The target was an anti-sigma factor antagonist from Cyanophyceae: MRGSHEALENCQVFYLTGLLDAFSEPVFVKVVTKYLEEGSPNLILDLTGIDFIDSSGVGALVQLAKLAQSRGGIFQVVSNPRITQTVKLVRLEKFLSLRNSLQEALDHLAAEGGGRPEPDTRPDAAEARPEGPDGQAS

The starting design was a 70-residue minibinder: PSEAEERAEARRLARRDLERYGVDDEDFLEALARSYERSRGRVSERRRRRFLAFALPPMRRALRERAARQ

This is the structural model for those sequences.
């Protein structure tokens, strides 16, 4: 397993590649736990680069999700097809808050009031789906 | 070798590796020892070394940040 950490304004992100299994799980959990104790309780695990996960790895995700939540934080996983398949087989996809991209996770955090405003003043999105100044219903 | 002897060896190896990289923390020692115990016969020396290269910088950073808050 390889990885890095980034502390953002309102969350912490861990970027991981390789294997999340019985070998890597104990140290991985301990490292993330130490960072949760010292920093933001809002935690994003970017697992897009994880090639394999076993039951120990899923257990680690559950443990960290519970820890972040117990600290009042939001826990999210940026997933890939393999991780998503495994997590769905054990019916944890909602509990682990799987996302398709880091930006999706950051947007969710901002919507929950943990992030900063999105100051997009360009009208491009308004033109595509105008909530419009005329108050169109649709 | 017994399970107790295997755990003791795993702990000894973990302490050696942490000391080589300047990490002195019982929580990280126990975590690394558990990883080594689980890896015996299943994880190559090369994978173990790559894992240490990944894990040690975050361990050091977490320890330094805790010390700074004390």
């Amino acid at each position: 397993m390889r990885g890095s950490h980034e502390a953002l304004e309102n969350c912490q992100v861990f970027y991981l590649t390789g294997l999340l299994d019985a070998f890597s799980e104990p140290v991985f959990v301990k490292v993330v736990t130490k960072y949760l104790e010292e920093g933001s309780p809002n935690l994003i695990l970017d697992l897009t680069g994880i090639d394999f996960i076993d039951s120990s790895g899923v257990g680690a995700l559950v443990q960290l999700a519970k820890l972040a939540q117990s600290r009042g934080g939001i826990f999210q996983v940026v997933s890939n097809p393999r991780i998503t398949q495994t997590v769905k087989l054990v019916r944890l996809e909602k509990f682990l808050s799987l996302r398709n991209s880091l930006q999706e996770a950051l947007d969710h955090l901002a919507a929950e009031g943990g992030g900063r405003p999105e100051p997009d003043t360009r009208p491009d999105a308004a033109e595509a789906r105008p909530e419009g100044p005329d108050g169109q219903a649709s | 070798p017994s399970e107790a002897e295997e755990r003791a060896e795993a702990r000894r190896l973990a302490r050696r590796d942490l000391e080589r990289y300047g990490v002195d923390d019982e929580d990280f020692l126990e975590a690394l020892a558990r990883s080594y115990e689980r890896s015996r016969g299943r994880v190559s020396e090369r994978r173990r070394r790559r894992f240490l290269a990944f894990a040690l910088p975050p361990m050091r950073r977490a320890l330094r940040e805790r010390a700074a808050r004390q």

The site combined the target's N-terminal residues, a loop bearing D21 and F23, and a helix running from S24 to E38. The binder met it with its second and third helices, laying nonpolar side chains against target F23, V27 and V31 and forming salt bridges around them. Nothing was assayed: all structures and effects on binding came from computation.

Each candidate was built on the current lead, the best design up to that point. Below, target residues are labelled as such, and all others belong to the binder.

## Candidate 1: V43M

According to the prediction, V43M made the binder worse at holding the target. V43, in the loop between the two binding helices, had rested against target F23. With methionine, the complex could not be modelled reliably, so the cause was uncertain, though the longer side chain may have fitted poorly. The starting design remained the lead.

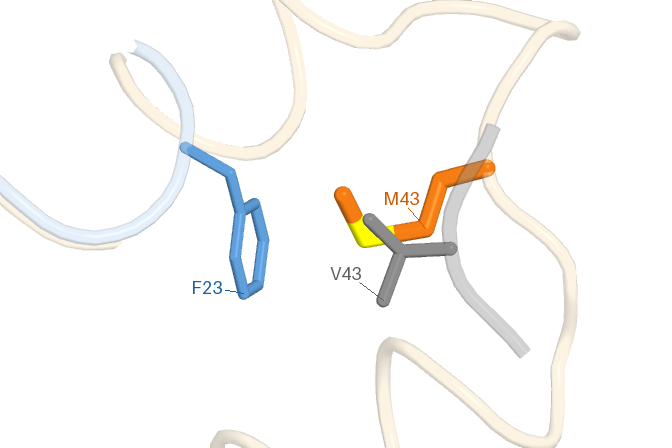
V43M beside target F23, with the old side chain in gray, the new one in orange and target residues in blue. These views use one predicted model apiece and draw its polar contacts as dashes; the description keeps to bonds found in a majority of the models.

## Candidate 2: A62F

A62F gave a far better binder in the prediction. On helix 3, alanine had reached only target Y35. Phenylalanine lay against target K34, Y35 and E38 and added a backbone hydrogen bond to target Y35. The ring probably covered surface that a methyl group had left open, including the nonpolar stems of the two charged residues. This became the current lead.

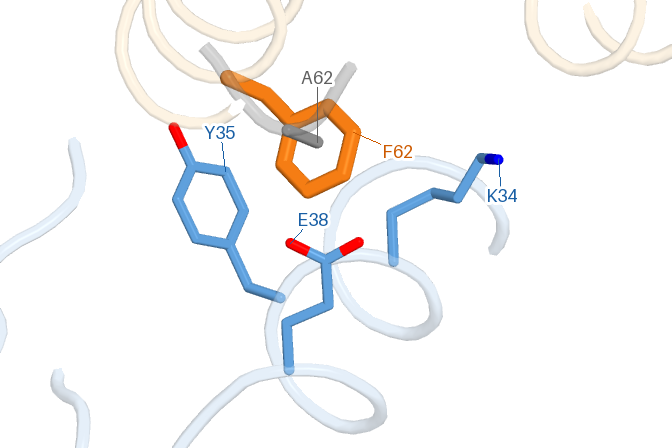
A62F with target K34, Y35 and E38.

## Candidate 3: S39W

With S39W in place, the binder was predicted to underperform the current lead. Serine and tryptophan at this helix 2 position both touched only target F23. The large ring found no new partner and may have crowded a residue already surrounded by binder side chains. It was dropped.

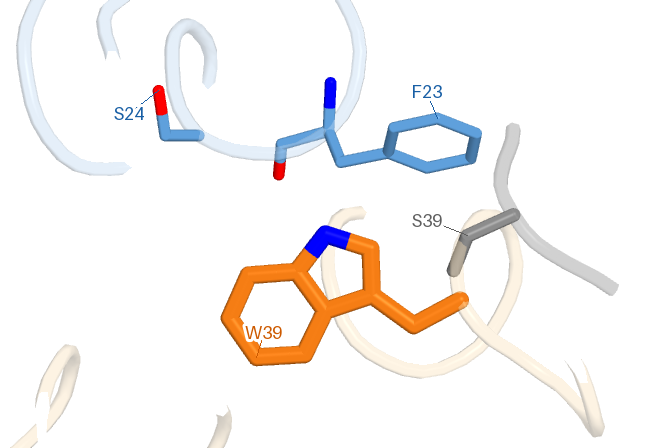
S39W with target F23 and S24.

## Candidate 4: A31V+R38K+S39T

Modelled binding after A31V+R38K+S39T was worse than that of the current lead. V31 added a contact with target P26, and T39 stayed against target F23. K38, however, lost both the arginine's salt bridge to target E25 and its contact with target P26. Keeping the charge had not kept the interaction, although the three effects could not be separated. None was retained.

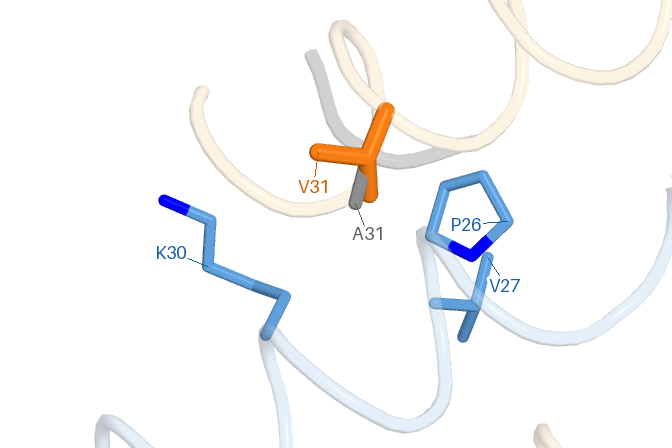
A31V with target P26, V27 and K30.

## Candidate 5: A31S+F51S+P58D

Relative to the current lead, A31S+F51S+P58D was expected to bind far worse, and it yielded no dependable pose. A31 had touched target V27 and K30, F51 had covered target F23, S24 and V27, and P58 had lain near target V31. Making all three polar plausibly undermined the hydrophobic centre of the interface. The lead stood.

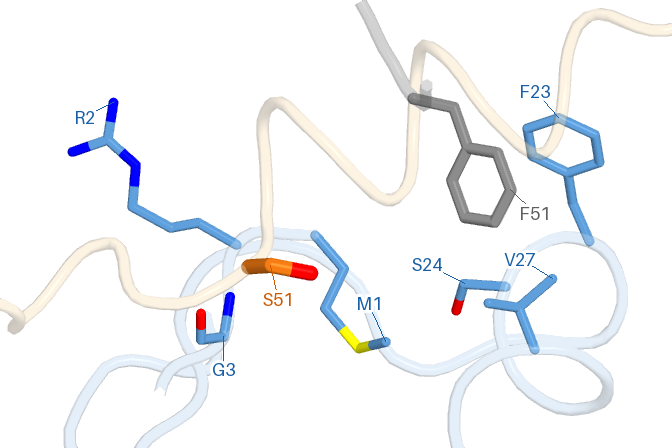
F51S, overlaid on the lead's pose, with target M1, R2, G3, F23, S24 and V27.

## Candidate 6: S39A+R47Q+P58L

The predicted affinity conferred by S39A+R47Q+P58L exceeded that of the current lead. Where proline had only grazed the target, L58 packed against target S4 and V31, with a backbone hydrogen bond to target Y35. Leucine also generally suits a helix better. A39 stayed on target F23, while Q47 gave up the salt bridge to target D21. Better packing may have outweighed that loss, but no substitution was tested alone. All three were carried forward.

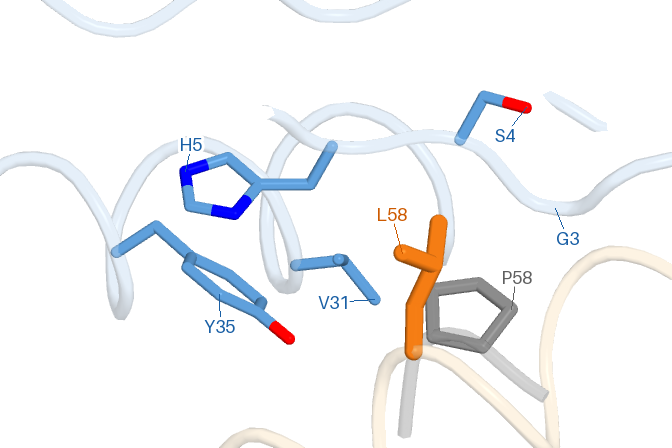
P58L with target G3, S4, H5, V31 and Y35.

## Candidate 7: R48Q+R66Q+R69Q

According to the prediction, R48Q+R66Q+R69Q made the binder much worse at holding the target. Q66 removed a positive charge near target K34, which might have seemed helpful. But Q69 lost the salt bridge to target E38, and Q48 lost a glancing contact with target F23. These changes only partly explained so large a decline. All three arginines stayed.

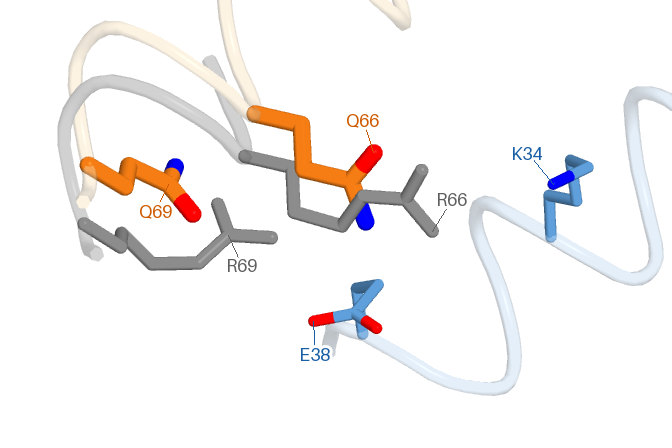
R66Q and R69Q with target K34 and E38.

## Candidate 8: Q47R+R49E+R50E

Q47R+R49E+R50E produced a better binder, as modelled. The restored R47 regained its salt bridge to target D21 and lay along target L19 and F23. E50 only brushed target M1 and R2, though a negative charge should suit that arginine's neighbourhood. Position 49 made no lasting contact either way. The set became the current lead, with R47 a plausible but unisolated contributor.

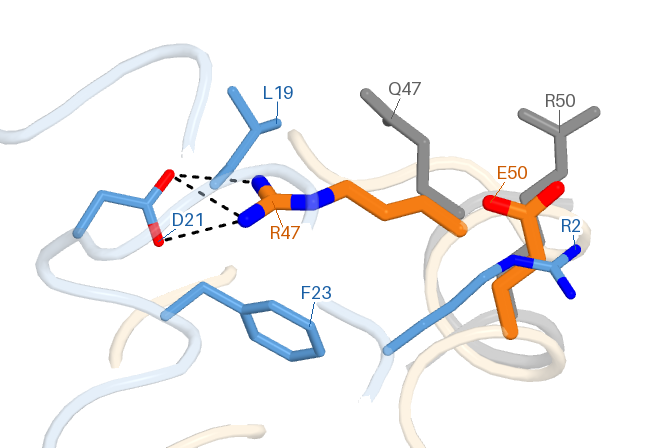
Q47R and R50E with target R2, L19, D21 and F23.

## Candidate 9: D27E+A31G+S35L

With D27E+A31G+S35L in place, the binder fell far below the current lead in the prediction and could not be placed with confidence. Three helix 2 contacts were at stake: D27's salt bridge to target K34, A31's packing against target V27 and K30, and S35's hydrogen bond to the backbone of target F23, which a leucine side chain cannot make. The set was discarded.

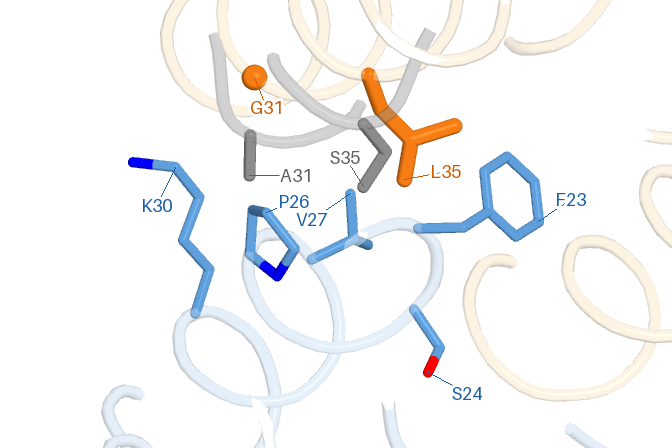
S35L and A31G with target F23, S24, P26, V27 and K30.

## Candidate 10: R34H+E50Q+F54M

Computed binding after R34H+E50Q+F54M was roughly on par with that of the current lead. H34 kept the contact with target P26, and Q50 drew away from the target. F54 had spanned target M1, R2, G3 and L16, whereas M54 touched only target G3, adding a hydrogen bond between the backbones. Gains elsewhere, including a salt bridge from D25 to target K34, may have compensated. The lead was kept.

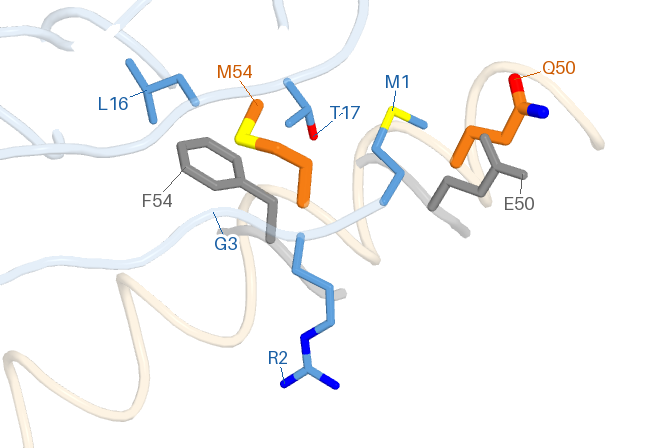
F54M and E50Q with target M1, R2, G3, L16 and T17.

## Candidate 11: A31G

Relative to the current lead, A31G was predicted to bind far worse. Alanine had nestled against target V27 and K30, which glycine hardly reached, and new salt bridges from D25 and D27 did not rescue it. One methyl group probably mattered both for close packing and for steadying helix 2. Alanine stayed, and the result suggested that A31G alone could account for candidate 9's decline.

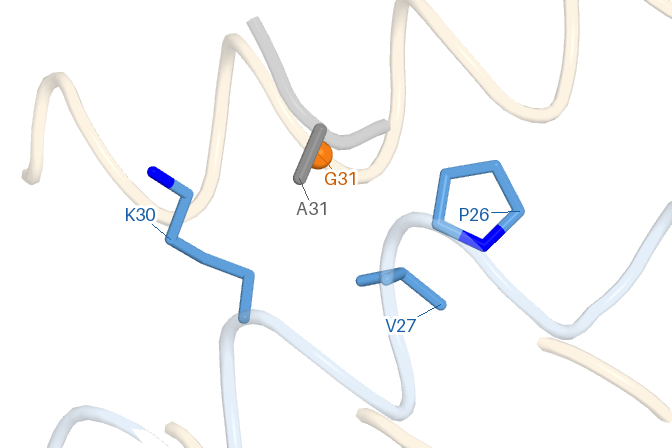
A31G with target P26, V27 and K30.

## Candidate 12: S35A+E50R+L58F

The modelled affinity of S35A+E50R+L58F trailed that of the current lead by a wide margin. A35 still touched target F23 but lost the hydrogen bond, and R50 made no steady contact. F58 reached target G3, S4, H5 and F14 while leaving target Y35, and R61 lost a hydrogen bond to target H5. Touching more residues evidently did not ensure a better fit. The set was rejected.

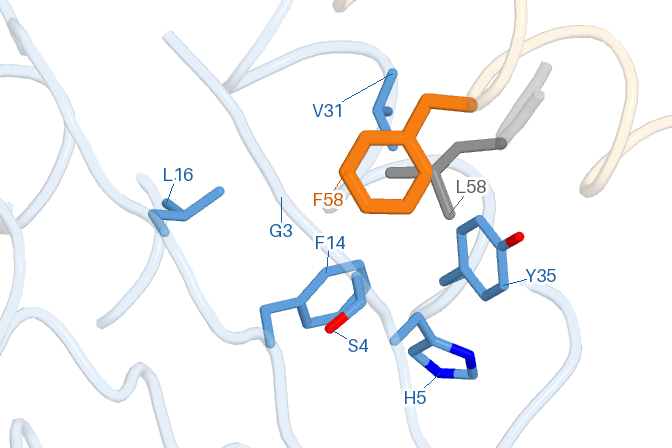
L58F with target G3, S4, H5, F14, L16, V31 and Y35.

## Candidate 13: R47H

According to the prediction, R47H weakened the binder's hold on the target. Histidine, shorter and mostly neutral, lost the salt bridge to target D21 and the contact with target L19, and only skimmed target F23. This suggested that arginine's length and charge were useful here, and that candidate 6 had advanced despite R47Q. R47 was kept.

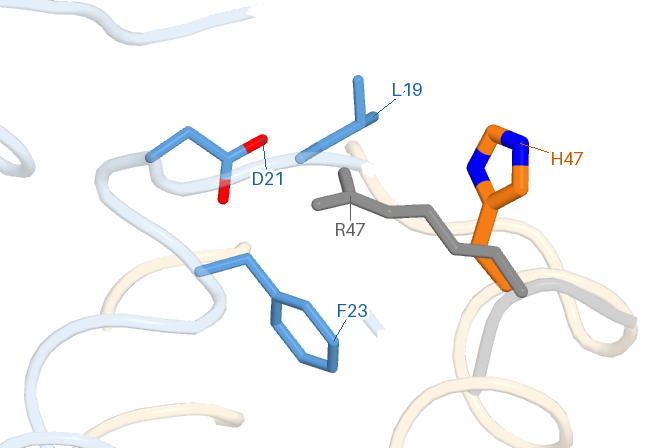
R47H with target L19, D21 and F23.

## Candidate 14: L18M

L18M gave a better predicted binder. Neither side chain at this helix 1 position had a persistent contact with the target. Elsewhere, D25 paired with target K34, A31 reached target P26, and F28 traded target K30 and K34 for target V27. A small repacking of the binder may have been responsible, but the contacts did not establish a cause. It became the current lead.

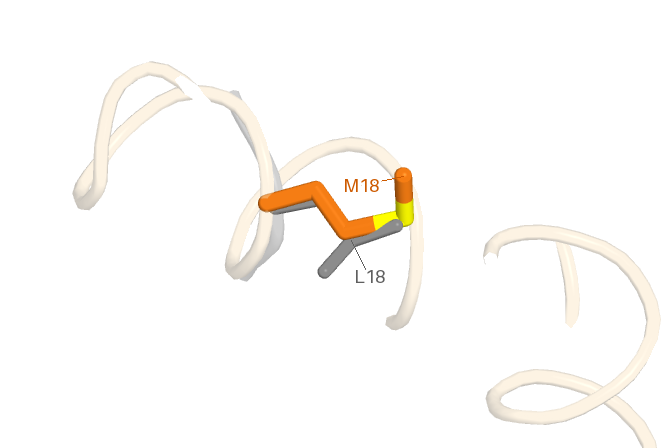
L18M, with no target residue close enough to be drawn.

## Candidate 15: S35R

With S35R in place, the binder was predicted to underperform the current lead badly. Arginine exchanged serine's hydrogen bond to the backbone of target F23 for one to that of target A22, while A31 lost its packing against target P26 and V27. The bulk may have pushed helix 2 out of position. Together with candidates 9 and 12, this pointed to a need for both small size and a hydroxyl. Serine stayed.

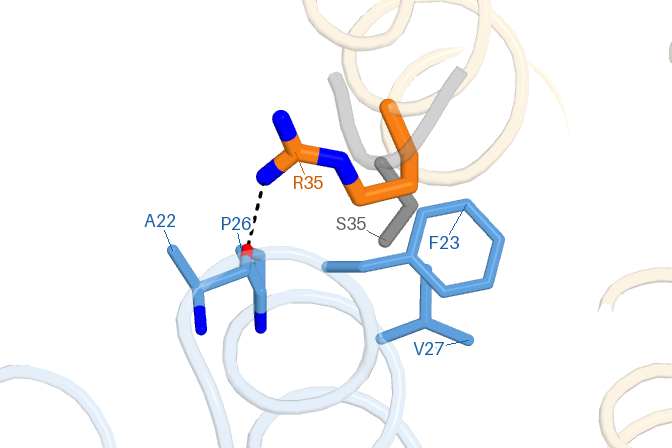
S35R with target A22, F23, P26 and V27.

## Candidate 16: F54H

Predicted binding after F54H was worse than that of the current lead. Histidine hydrogen-bonded to target R2 but lost target M1, G3 and L16. Since methionine had been tolerated in candidate 10 with few contacts, the polarity of histidine may have mattered more than its reduced coverage. F54 remained.

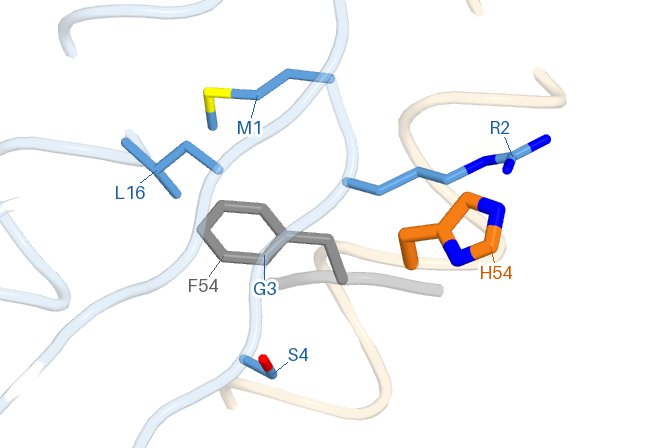
F54H with target M1, R2, G3, S4 and L16.

## Candidate 17: F62W

Relative to the current lead, F62W was expected to bind about the same. Tryptophan covered the same target K34, Y35 and E38, with a hydrogen bond to the backbone of target K34 replacing the one to target Y35. Either aromatic ring seemed sufficient for this patch, and phenylalanine was retained.

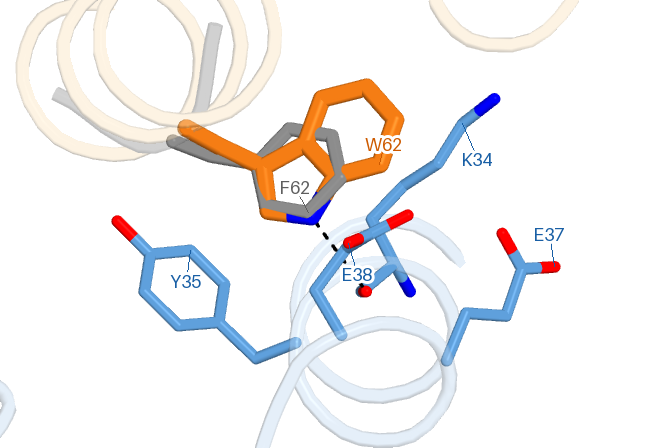
F62W with target K34, Y35, E37 and E38.

## Candidate 18: F54W+R61Q+F62D

The computed affinity of F54W+R61Q+F62D fell far short of the current lead's. W54 extended its reach to target F28 and V31, but Q61 lost the arginine's hydrogen bonds to target H5 and Y35. D62 gave up most of the aromatic packing and set a negative charge beside target E38. Those losses probably dominated, leaving the effect of F54W itself unknown. The set was not kept.

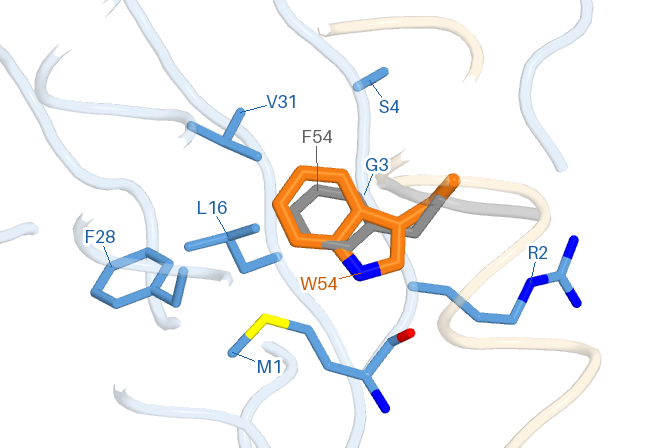
F54W with target M1, R2, G3, S4, L16, F28 and V31.

## What the target wanted

The best design was candidate 14, predicted to bind far better than the start, with a confidently modelled interface. It carried L18M+S39A+R49E+R50E+P58L+A62F, with position 47 back at arginine.

Its sequence was: PSEAEERAEARRLARRDMERYGVDDEDFLEALARSYERARGRVSERRREEFLAFALPLMRRFLRERAARQ

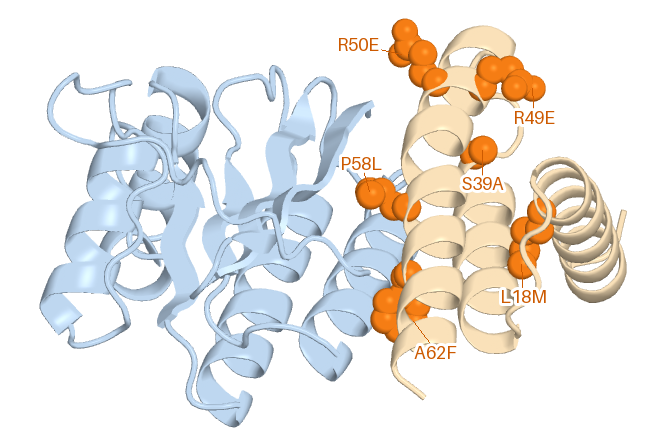
The final complex, with the target in pale blue, the binder in pale orange and side chains that differ from the start as orange spheres.

The predictions favored small residues where helix 2 lay close to the target: alanine at 31 against target P26, V27 and K30, serine at 35 bonded to the backbone of target F23, and alanine or serine at 39. On helix 3 they favored larger nonpolar side chains: F51 over target F23 and V27, F54 by target L16 and the N-terminus, L58 on target V31, and an aromatic ring at 62 across target K34, Y35 and E38. The evidence for 51 and 58 came only from combined substitutions.

Around this core, the favored designs kept R47 for target D21, R38 for target E25, R61 for target H5 and Y35, and aspartates at 25 and 27 for target K34. The predictions argued against glycine at 31, bulk at 35 or 39, methionine at 43, and histidine at 47 or 54. Less directly, they also discouraged polar residues at 51, 58 or 62 and removing the arginines at 48, 66 and 69 together.